# Side-chain changes in a nanobody against a CENP-V/GFA domain

The target is a CENP-V/GFA domain-containing protein from Pseudomonadota.

Target sequence: MAQAKTGGCLCGGVTYDVRGELRPVVACHCHQCRKTSGHYVAATQAAQADVTIRGDTLRWFRSSDTAERGFCGNCGSNLFWRRHGNPYISIWAGTIDGQTGLRMESQIHTESAGDYYELPHMPVIDQSELS

Starting nanobody, numbered sequentially along the chain: QVQLQESGGGLVQAGGSLRLSCAASGSISSKYSMGWYRQAPGKLRELVAAISSGGSTNYADSVKGRFTISRDNAKNTVYLQMNSLKAEDTAVYYCNAFLISGLRLLNYWGQGTQVTVSS

A model of the two together, with the target as the first chain:
């Protein structure tokens, strides 16, 4: 049986658990990730069926015609990204409680990276290779 | 290779019930998460109900209390019991099977089955 992992926002108003596989962490340097996080985003993914999300403070911002970003309306923590109709959900790795067992192994959209940091030393891949 | 075949759709009066089935063929395991999505004309495909490999369930708010998802791992089949059907439930219903393997997302869709709820 796969070991469950838990996570949530800073204030505890949004919590979740994941039962099943989490993909290796990917860094995304795209413009939206920079604006919503203040940096690049380090995200893993799970099947939506494997994730139970709880809490009344969860809000969804529709960031494009087909995608939305989940955040806590109380403390402002960003937690999720999902494309409508797809069977997966991206989870910000930093919102997972305790030891994650994950590694950040690749990055995408480095053309939009901020000028204030050096890129992590890891492969740049095309986003299509993740889906 | 995995193939998913939906059945059980059709025309039903509001307030009625239908049971959808999705049989998987090929090499599929109980490790797959499975679910039902639907798409009405002019709308995006949306999650209806999902069941994890461990049996945990997840439902869209619009169907909670009316729909029940279940799975029979011995038959590699997932079911959606739809009760108290409403006109807004009219859509093509798609079965999905999903597994993460490393960086790869193993993702399979059925061809869809039409559900039409008449008033």

All structures and effects described here are computed, not measured, and come from evaluating the interface in predicted complexes.

1. Ile51→Leu + Phe98→Leu + Ile100→Pro sharply reduces predicted binding. In the starting binder, CDR2 residue Ile51 only grazes target Ala49. In CDR3, Phe98 rests against target Ala47, Pro87 and Tyr88, and Ile100 against target Glu21, Arg23 and Ala46. Removing the aromatic ring and constraining the backbone with proline could disturb both patches, but the model finds no reliable placement for this design.

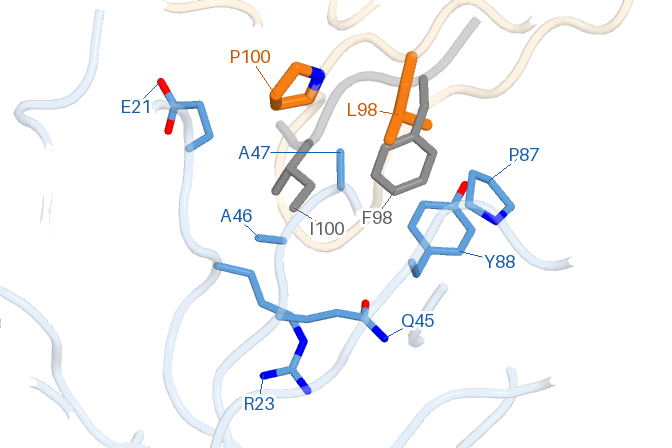
Phe98→Leu + Ile100→Pro near target Arg23, Ala47 and Tyr88, with old side chains gray, new ones orange and target residues blue. Throughout, dashed lines are the polar contacts of just the one model drawn; a bond that most other predictions lack is treated as absent in the text.

2. With Arg104→Lys + Leu105→Gln, both in CDR3, computed binding goes up. Gln105 retains leucine's packing against target Tyr88, Leu130 and Ser131, and adds hydrogen bonds to target Gln45 and the Leu130 backbone. Binder Ile100 also gains contact with Gln45. Neither residue at 104 touches the target consistently, so the new amide is the likelier cause, although it is not tested alone. This design becomes the parent sequence.

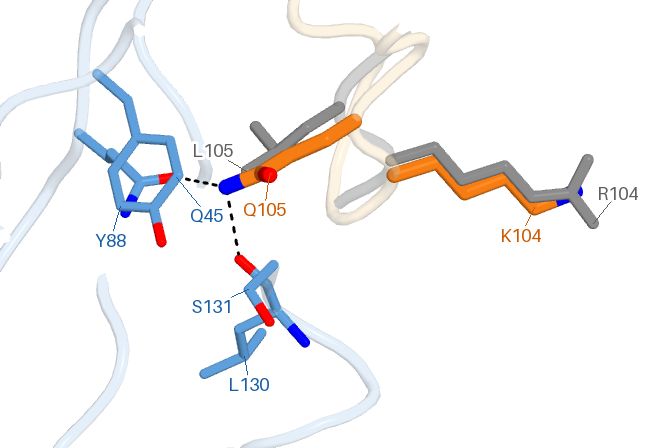
Arg104→Lys + Leu105→Gln, with target Gln45, Tyr88, Leu130 and Ser131.

3. Phe98→Tyr + Leu103→Ile is computed to be strongly unfavorable. CDR3 residue Leu103 lies against target Arg23, Pro24 and Leu130 in the parent sequence. The changes merely add a hydroxyl at 98 and move a branch point at 103, yet no dependable complex emerges. The old contacts do not explain so large a loss.

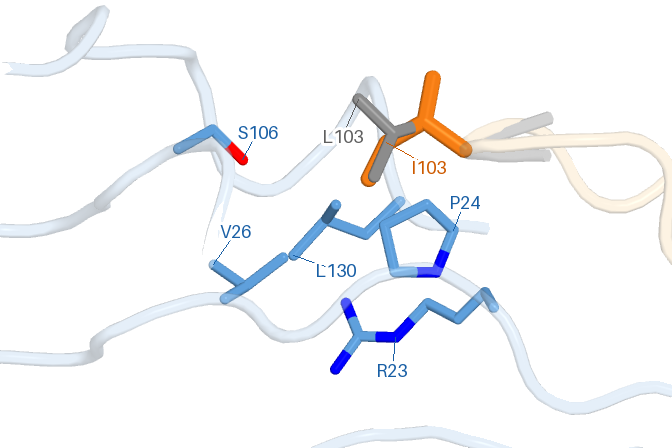
Leu103→Ile beside target Arg23, Pro24 and Leu130.

4. Computed binding goes down steeply with Gly102→Glu + Leu103→Ile + Asn107→Ser. Within CDR3, Gly102 originally brushes target Arg23 and Pro24, and Asn107 brushes target Pro87. Glutamate might pair with the arginine, but it also removes glycine's flexibility, which the loop may need. The design's position on the target is too uncertain to tell.

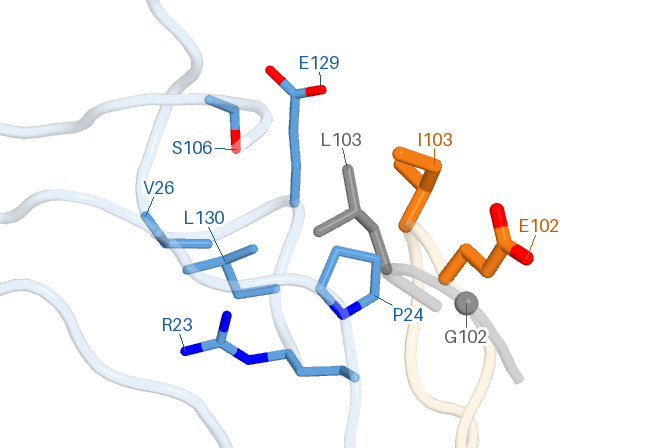
Gly102→Glu + Leu103→Ile near target Arg23, Pro24 and Leu130.

5. For Gly54→Asp + Phe98→Val + Asn107→Ser, predicted binding is greatly reduced. The binder shifts: Val98 meets target Ile125, Ser107 grazes target Pro123, and Asp54 in CDR2 makes no lasting contact. The hydrogen bond from framework Arg45 to the target Gly85 backbone disappears, as does the packing of binder Ser52 against target Ala49. Valine may be too short to fill phenylalanine's place.

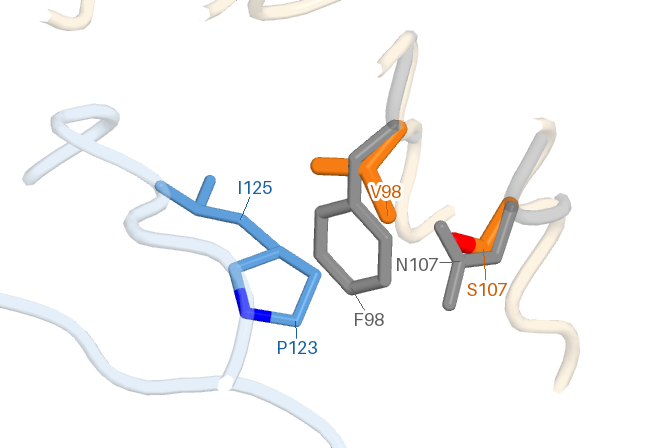
Phe98→Val + Asn107→Ser near target Pro123 and Ile125, with the old binder superimposed on the new pose.

6. Ser33→Asp + Gln105→Phe is highly unfavorable in the computation, and the binder docks differently. CDR1 residue 33, formerly in light contact with target Ala47, Ala49 and Asp50, now meets target Ile125 and hydrogen-bonds to the Asp126 backbone. Phe105 lacks glutamine's hydrogen bonds and settles against target Arg23, Pro24, Val26 and Glu105. Repulsion between binder Asp33 and target Asp50 may help drive the move.

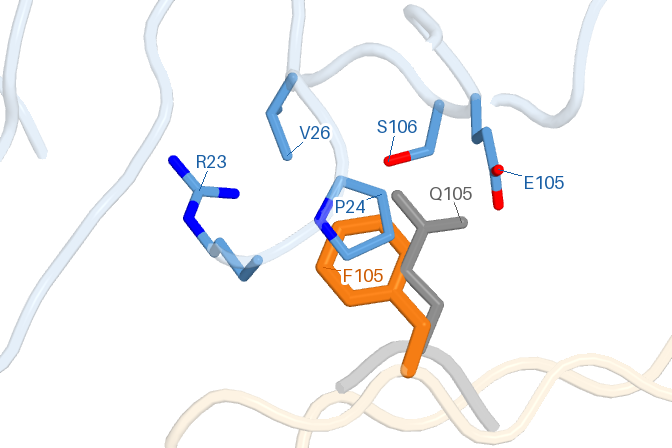
Gln105→Phe near target Arg23, Pro24, Val26 and Glu105, with the old binder superimposed on the new pose.

7. Ala50→Leu + Leu103→Glu brings a large reduction in predicted binding, with no trustworthy arrangement of the partners. Binder Ala50, in CDR2, sits against target Ala49, where leucine may be crowded. Glu103 offers target Arg23 an opposite charge but is a poor match for the nonpolar Pro24 and Leu130 beside it.

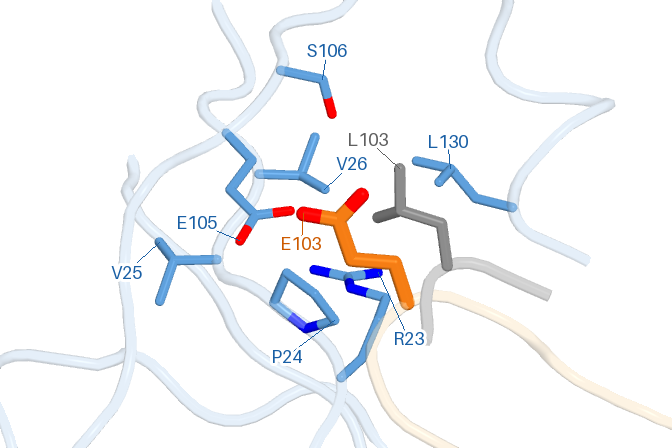
Leu103→Glu near target Arg23, Pro24 and Leu130, with the variant superimposed on the earlier design's pose.

8. With Gly102→Tyr + Asn107→Trp, computed binding goes far down. Two light contacts, at target Arg23 and Pro24 and at target Pro87, might seem to leave room for aromatic rings. The model cannot place this design with confidence, however, suggesting that at least one site resists added bulk.

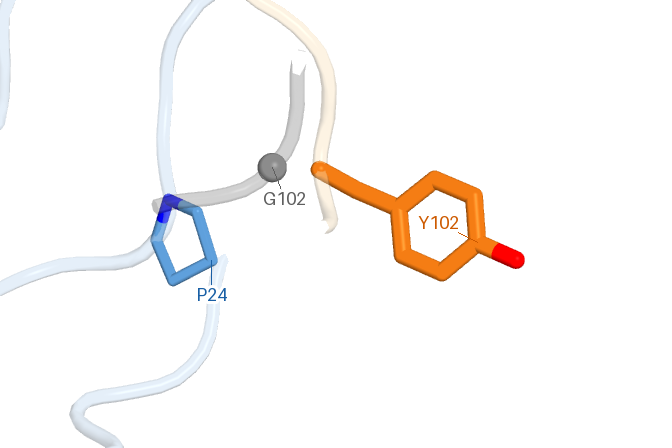
Gly102→Tyr beside target Pro24.

9. Predicted binding is reduced by Ser33→Ala + Gly54→Glu + Gln105→Phe. Ala33 still grazes target Ala47 and Ala49, while residue 54 trades a faint contact with target Met1 for one with Arg19. Phe105 packs against target Gln45, Tyr88, Leu130 and Ser131 but cannot supply the two hydrogen bonds. Binder Ile100 also loses target Gln45, and binder Leu103 loses target Arg23. Packing alone seems an incomplete substitute for the amide.

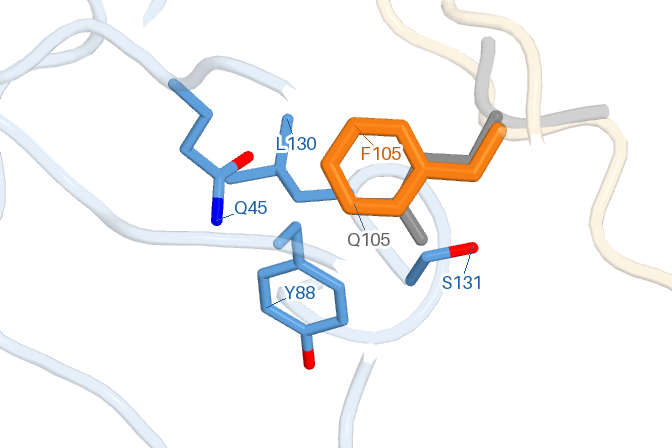
Gln105→Phe among target Gln45, Tyr88, Leu130 and Ser131.

10. Phe98→His + Gln105→Phe + Leu106→Glu is computed to be very unfavorable. Histidine brings a smaller, more polar ring to the patch around target Pro87, and phenylalanine again removes the amide at 105. CDR3 residue Leu106 has no persistent target contact to lose. Without a credible complex, these effects cannot be separated.

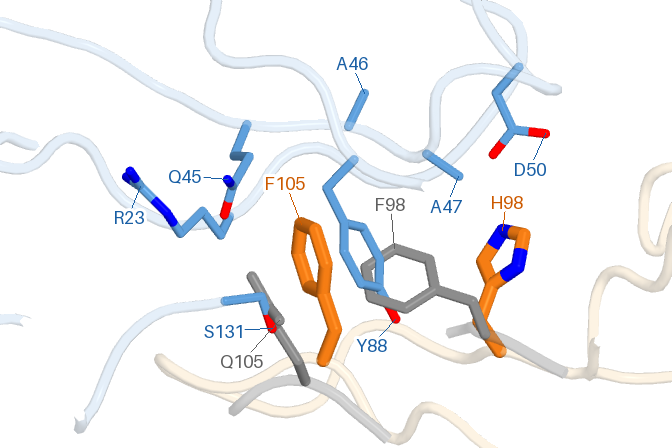
Phe98→His + Gln105→Phe near target Gln45, Ala47 and Tyr88.

11. With Phe98→Tyr + Ser101→Lys + Leu103→Ile, computed binding goes up substantially. Tyr98 keeps the contacts with target Ala47, Pro87 and Tyr88, and Ile103 holds target Arg23 and Leu130 but not Pro24. Binder Ile100 exchanges target Gln45 for Glu21, while binder Gln105 loses its packing against target Tyr88 and Ser131. Only Lys101 distinguishes this design from design 3, so it is decisive in this background, yet it has no steady target contact. An effect on CDR3 shape or charge is possible, but the contacts leave the gain unexplained. This design is the new parent sequence.

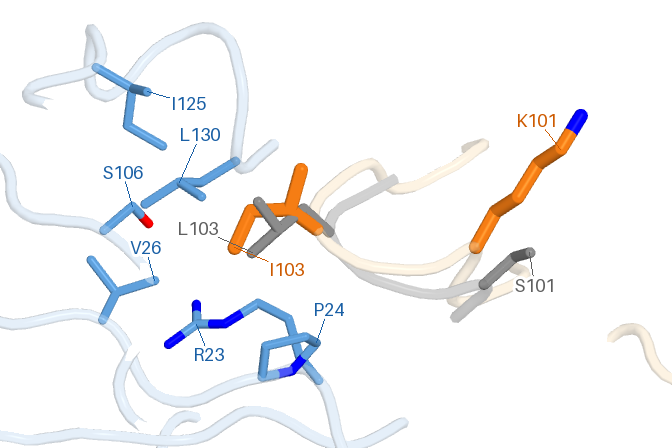
Ser101→Lys + Leu103→Ile near target Arg23, Pro24 and Leu130.

12. Ser33→Arg + Ile100→Gln + Gly102→Arg greatly reduces predicted binding and leaves the docking unresolved. Glutamine replaces the branched hydrocarbon lying against target Glu21, Arg23 and Ala46. Arg102 may be repelled by target Arg23, and Arg33 may be too long for the space by target Ala47 and Ala49.

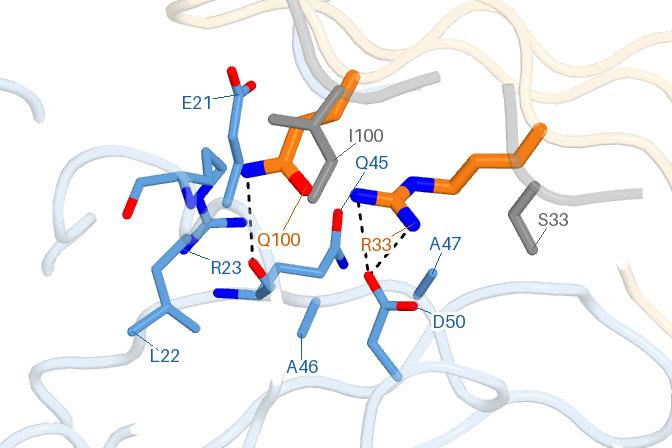
Ser33→Arg + Ile100→Gln near target Glu21, Arg23, Ala46 and Ala47.

13. Computed binding goes down sharply for Ile103→Glu + Lys104→Tyr, and no convincing complex forms in the model. As in design 7, a carboxylate replaces a nonpolar contact with target Leu130. Tyrosine also removes a positive charge that lightly touches target Glu129, so either change could be costly.

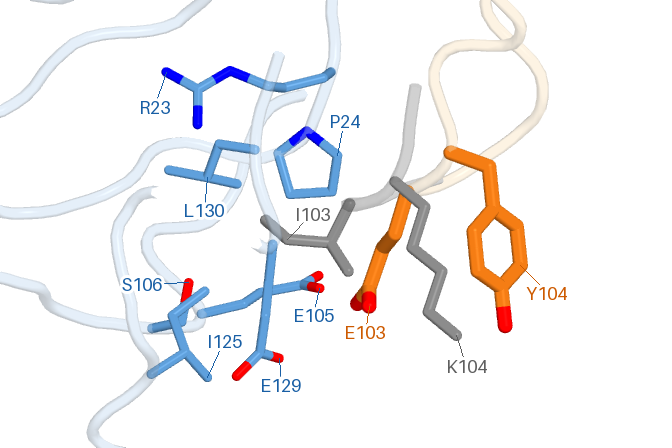
Ile103→Glu + Lys104→Tyr near target Arg23, Glu129 and Leu130.

14. Ala50→Arg + Ile103→Tyr is computed to be strongly unfavorable. Binder Ala50 now only skims target Ala49, while Ile103 fits against target Arg23 and Leu130. Both replacements are much larger and more polar. Crowding is a plausible cause, though the predicted placement is too doubtful to show it.

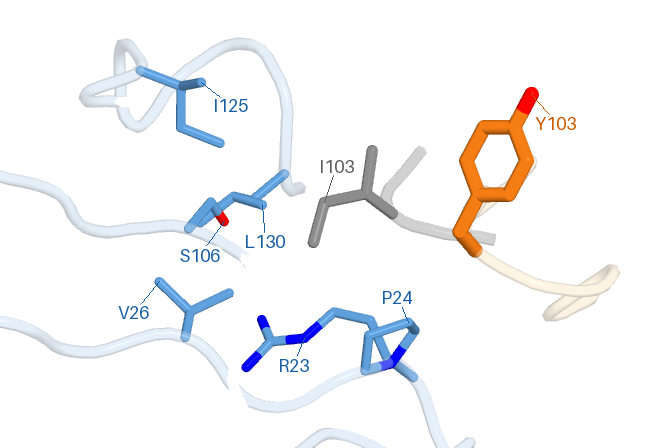
Ile103→Tyr beside target Arg23, Pro24 and Leu130.

15. For Tyr98→Leu + Ile103→Leu + Gln105→Ala, predicted binding is reduced. Leu98 reaches the same three target residues as tyrosine, and Leu103 regains target Pro24. Ala105 touches target Tyr88, and the backbones at 103 and 105 hydrogen-bond to target Ser131. Binder Ser33 and Ser52 gain contact with target Asp50, while binder Asn107 leaves target Pro87. The additions apparently fail to offset what is lost, including the ring at 98 and glutamine's hydrogen bonds.

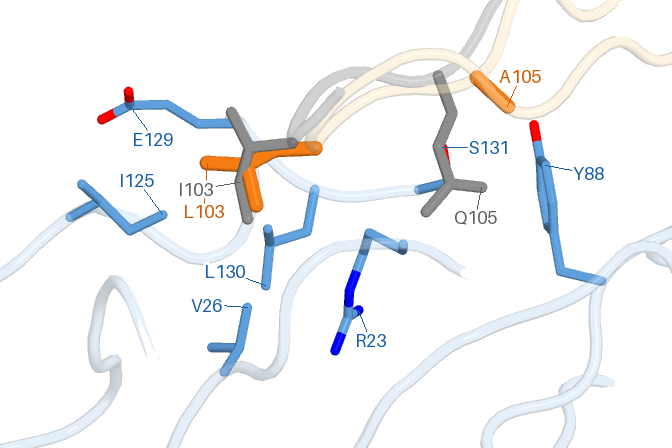
Ile103→Leu + Gln105→Ala near target Arg23, Tyr88, Leu130 and Ser131.

16. Ile51→Leu + Asn96→Tyr + Ile103→Lys reduces predicted binding severely, with no reliable docking. Residue 51 is peripheral, but Asn96 in CDR3 rests against target Pro87, where tyrosine may not fit. Lys103 would put a positive charge beside target Arg23 and weaken the nonpolar match with Leu130.

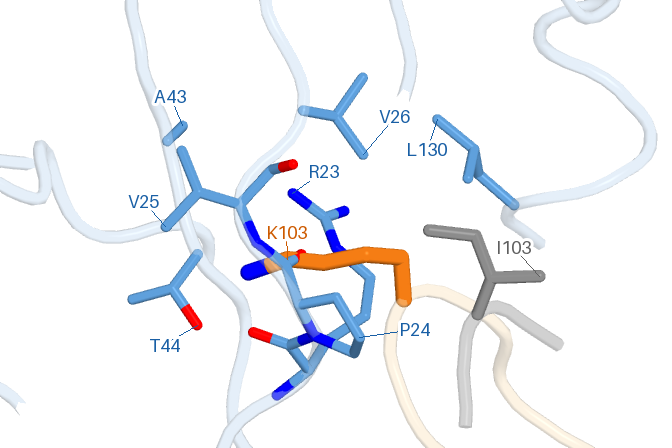
Ile103→Lys near target Arg23, Pro24 and Leu130, with the variant superimposed on the earlier design's pose.

17. With Ala50→Trp + Ser56→Trp + Asn107→Val, computed binding goes down by a wide margin. In CDR2, two slight contacts with target Ala49 become broader ones: Trp50 packs against target Ala47 and Ala49 and hydrogen-bonds to Asp50, while Trp56 meets target Arg19 and Asp50. Val107 adds target Tyr88 to its Pro87 contact. But the binder shifts, pulling framework Tyr37 off target Gly85 and Asn86 and breaking binder Arg45's hydrogen bond to Gly85. The new contacts appear to come at the expense of this framework anchor.

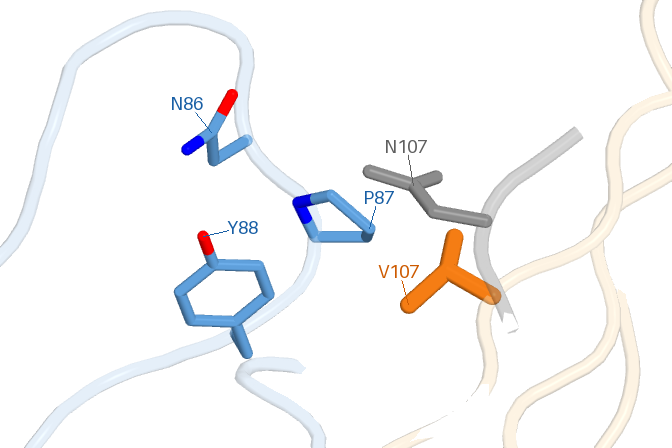
Asn107→Val beside target Asn86, Pro87 and Tyr88.

18. Asn58→His + Ile100→Phe + Gln105→Tyr is computed to be highly unfavorable and yields no well-defined complex. CDR2 residue Asn58 only brushes target Gln48 and Ala49, so the CDR3 changes are likelier causes. Phenylalanine may overfill the site by target Ala46, and tyrosine is unlikely to reproduce glutamine's bonds to target Gln45 and Leu130.

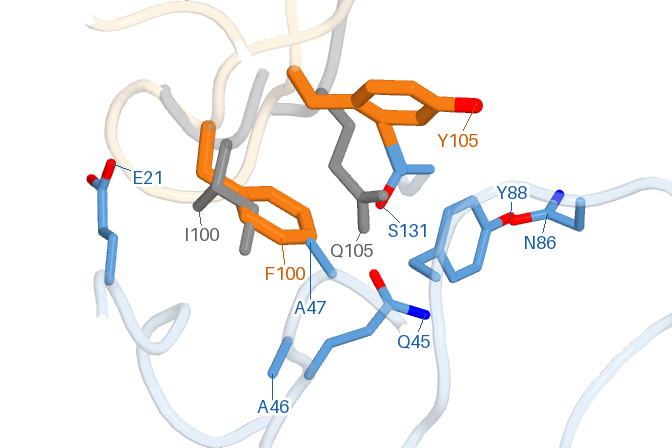
Ile100→Phe + Gln105→Tyr near target Glu21, Gln45, Ala46 and Tyr88.

Design 11 is the best overall, with a confidently modelled interface and predicted binding much improved over the start. It carries Phe98→Tyr + Ser101→Lys + Leu103→Ile + Arg104→Lys + Leu105→Gln.

Final sequence: QVQLQESGGGLVQAGGSLRLSCAASGSISSKYSMGWYRQAPGKLRELVAAISSGGSTNYADSVKGRFTISRDNAKNTVYLQMNSLKAEDTAVYYCNAYLIKGIKQLNYWGQGTQVTVSS

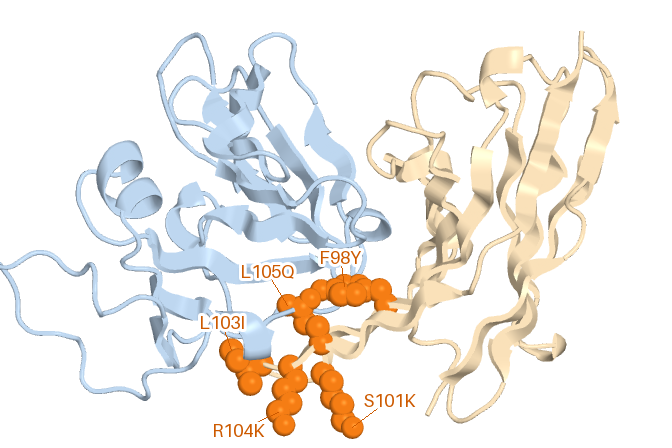
The final complex, with the target pale blue, the binder pale orange and side chains that differ from the start as orange spheres.

For this target, the predictions favor a binder that grips the His84–Pro87 loop through framework Tyr37, Leu44 and Arg45, supported by Asn96 and Asn107 against target Pro87. In CDR3, they favor an aromatic ring at 98 against target Ala47, Pro87 and Tyr88, and branched nonpolar side chains at 100 and 103, flanking target Arg23 and reaching Ala46 and Leu130. Glutamine suits 105, where it hydrogen-bonds to target Gln45 and the Leu130 backbone. Tyr98 and Ile103 are favored together with Lys101, despite its lack of steady contact.

The predictions argue against charged or aromatic residues at 103, replacing Ile100 or Gly102, losing the amide at 105, and adding bulk at binder position 50, which faces target Ala49 alongside Ser52. Because every design combines changes, these preferences are inferences. Extra contacts appear to be of little value when they displace the framework from the target loop.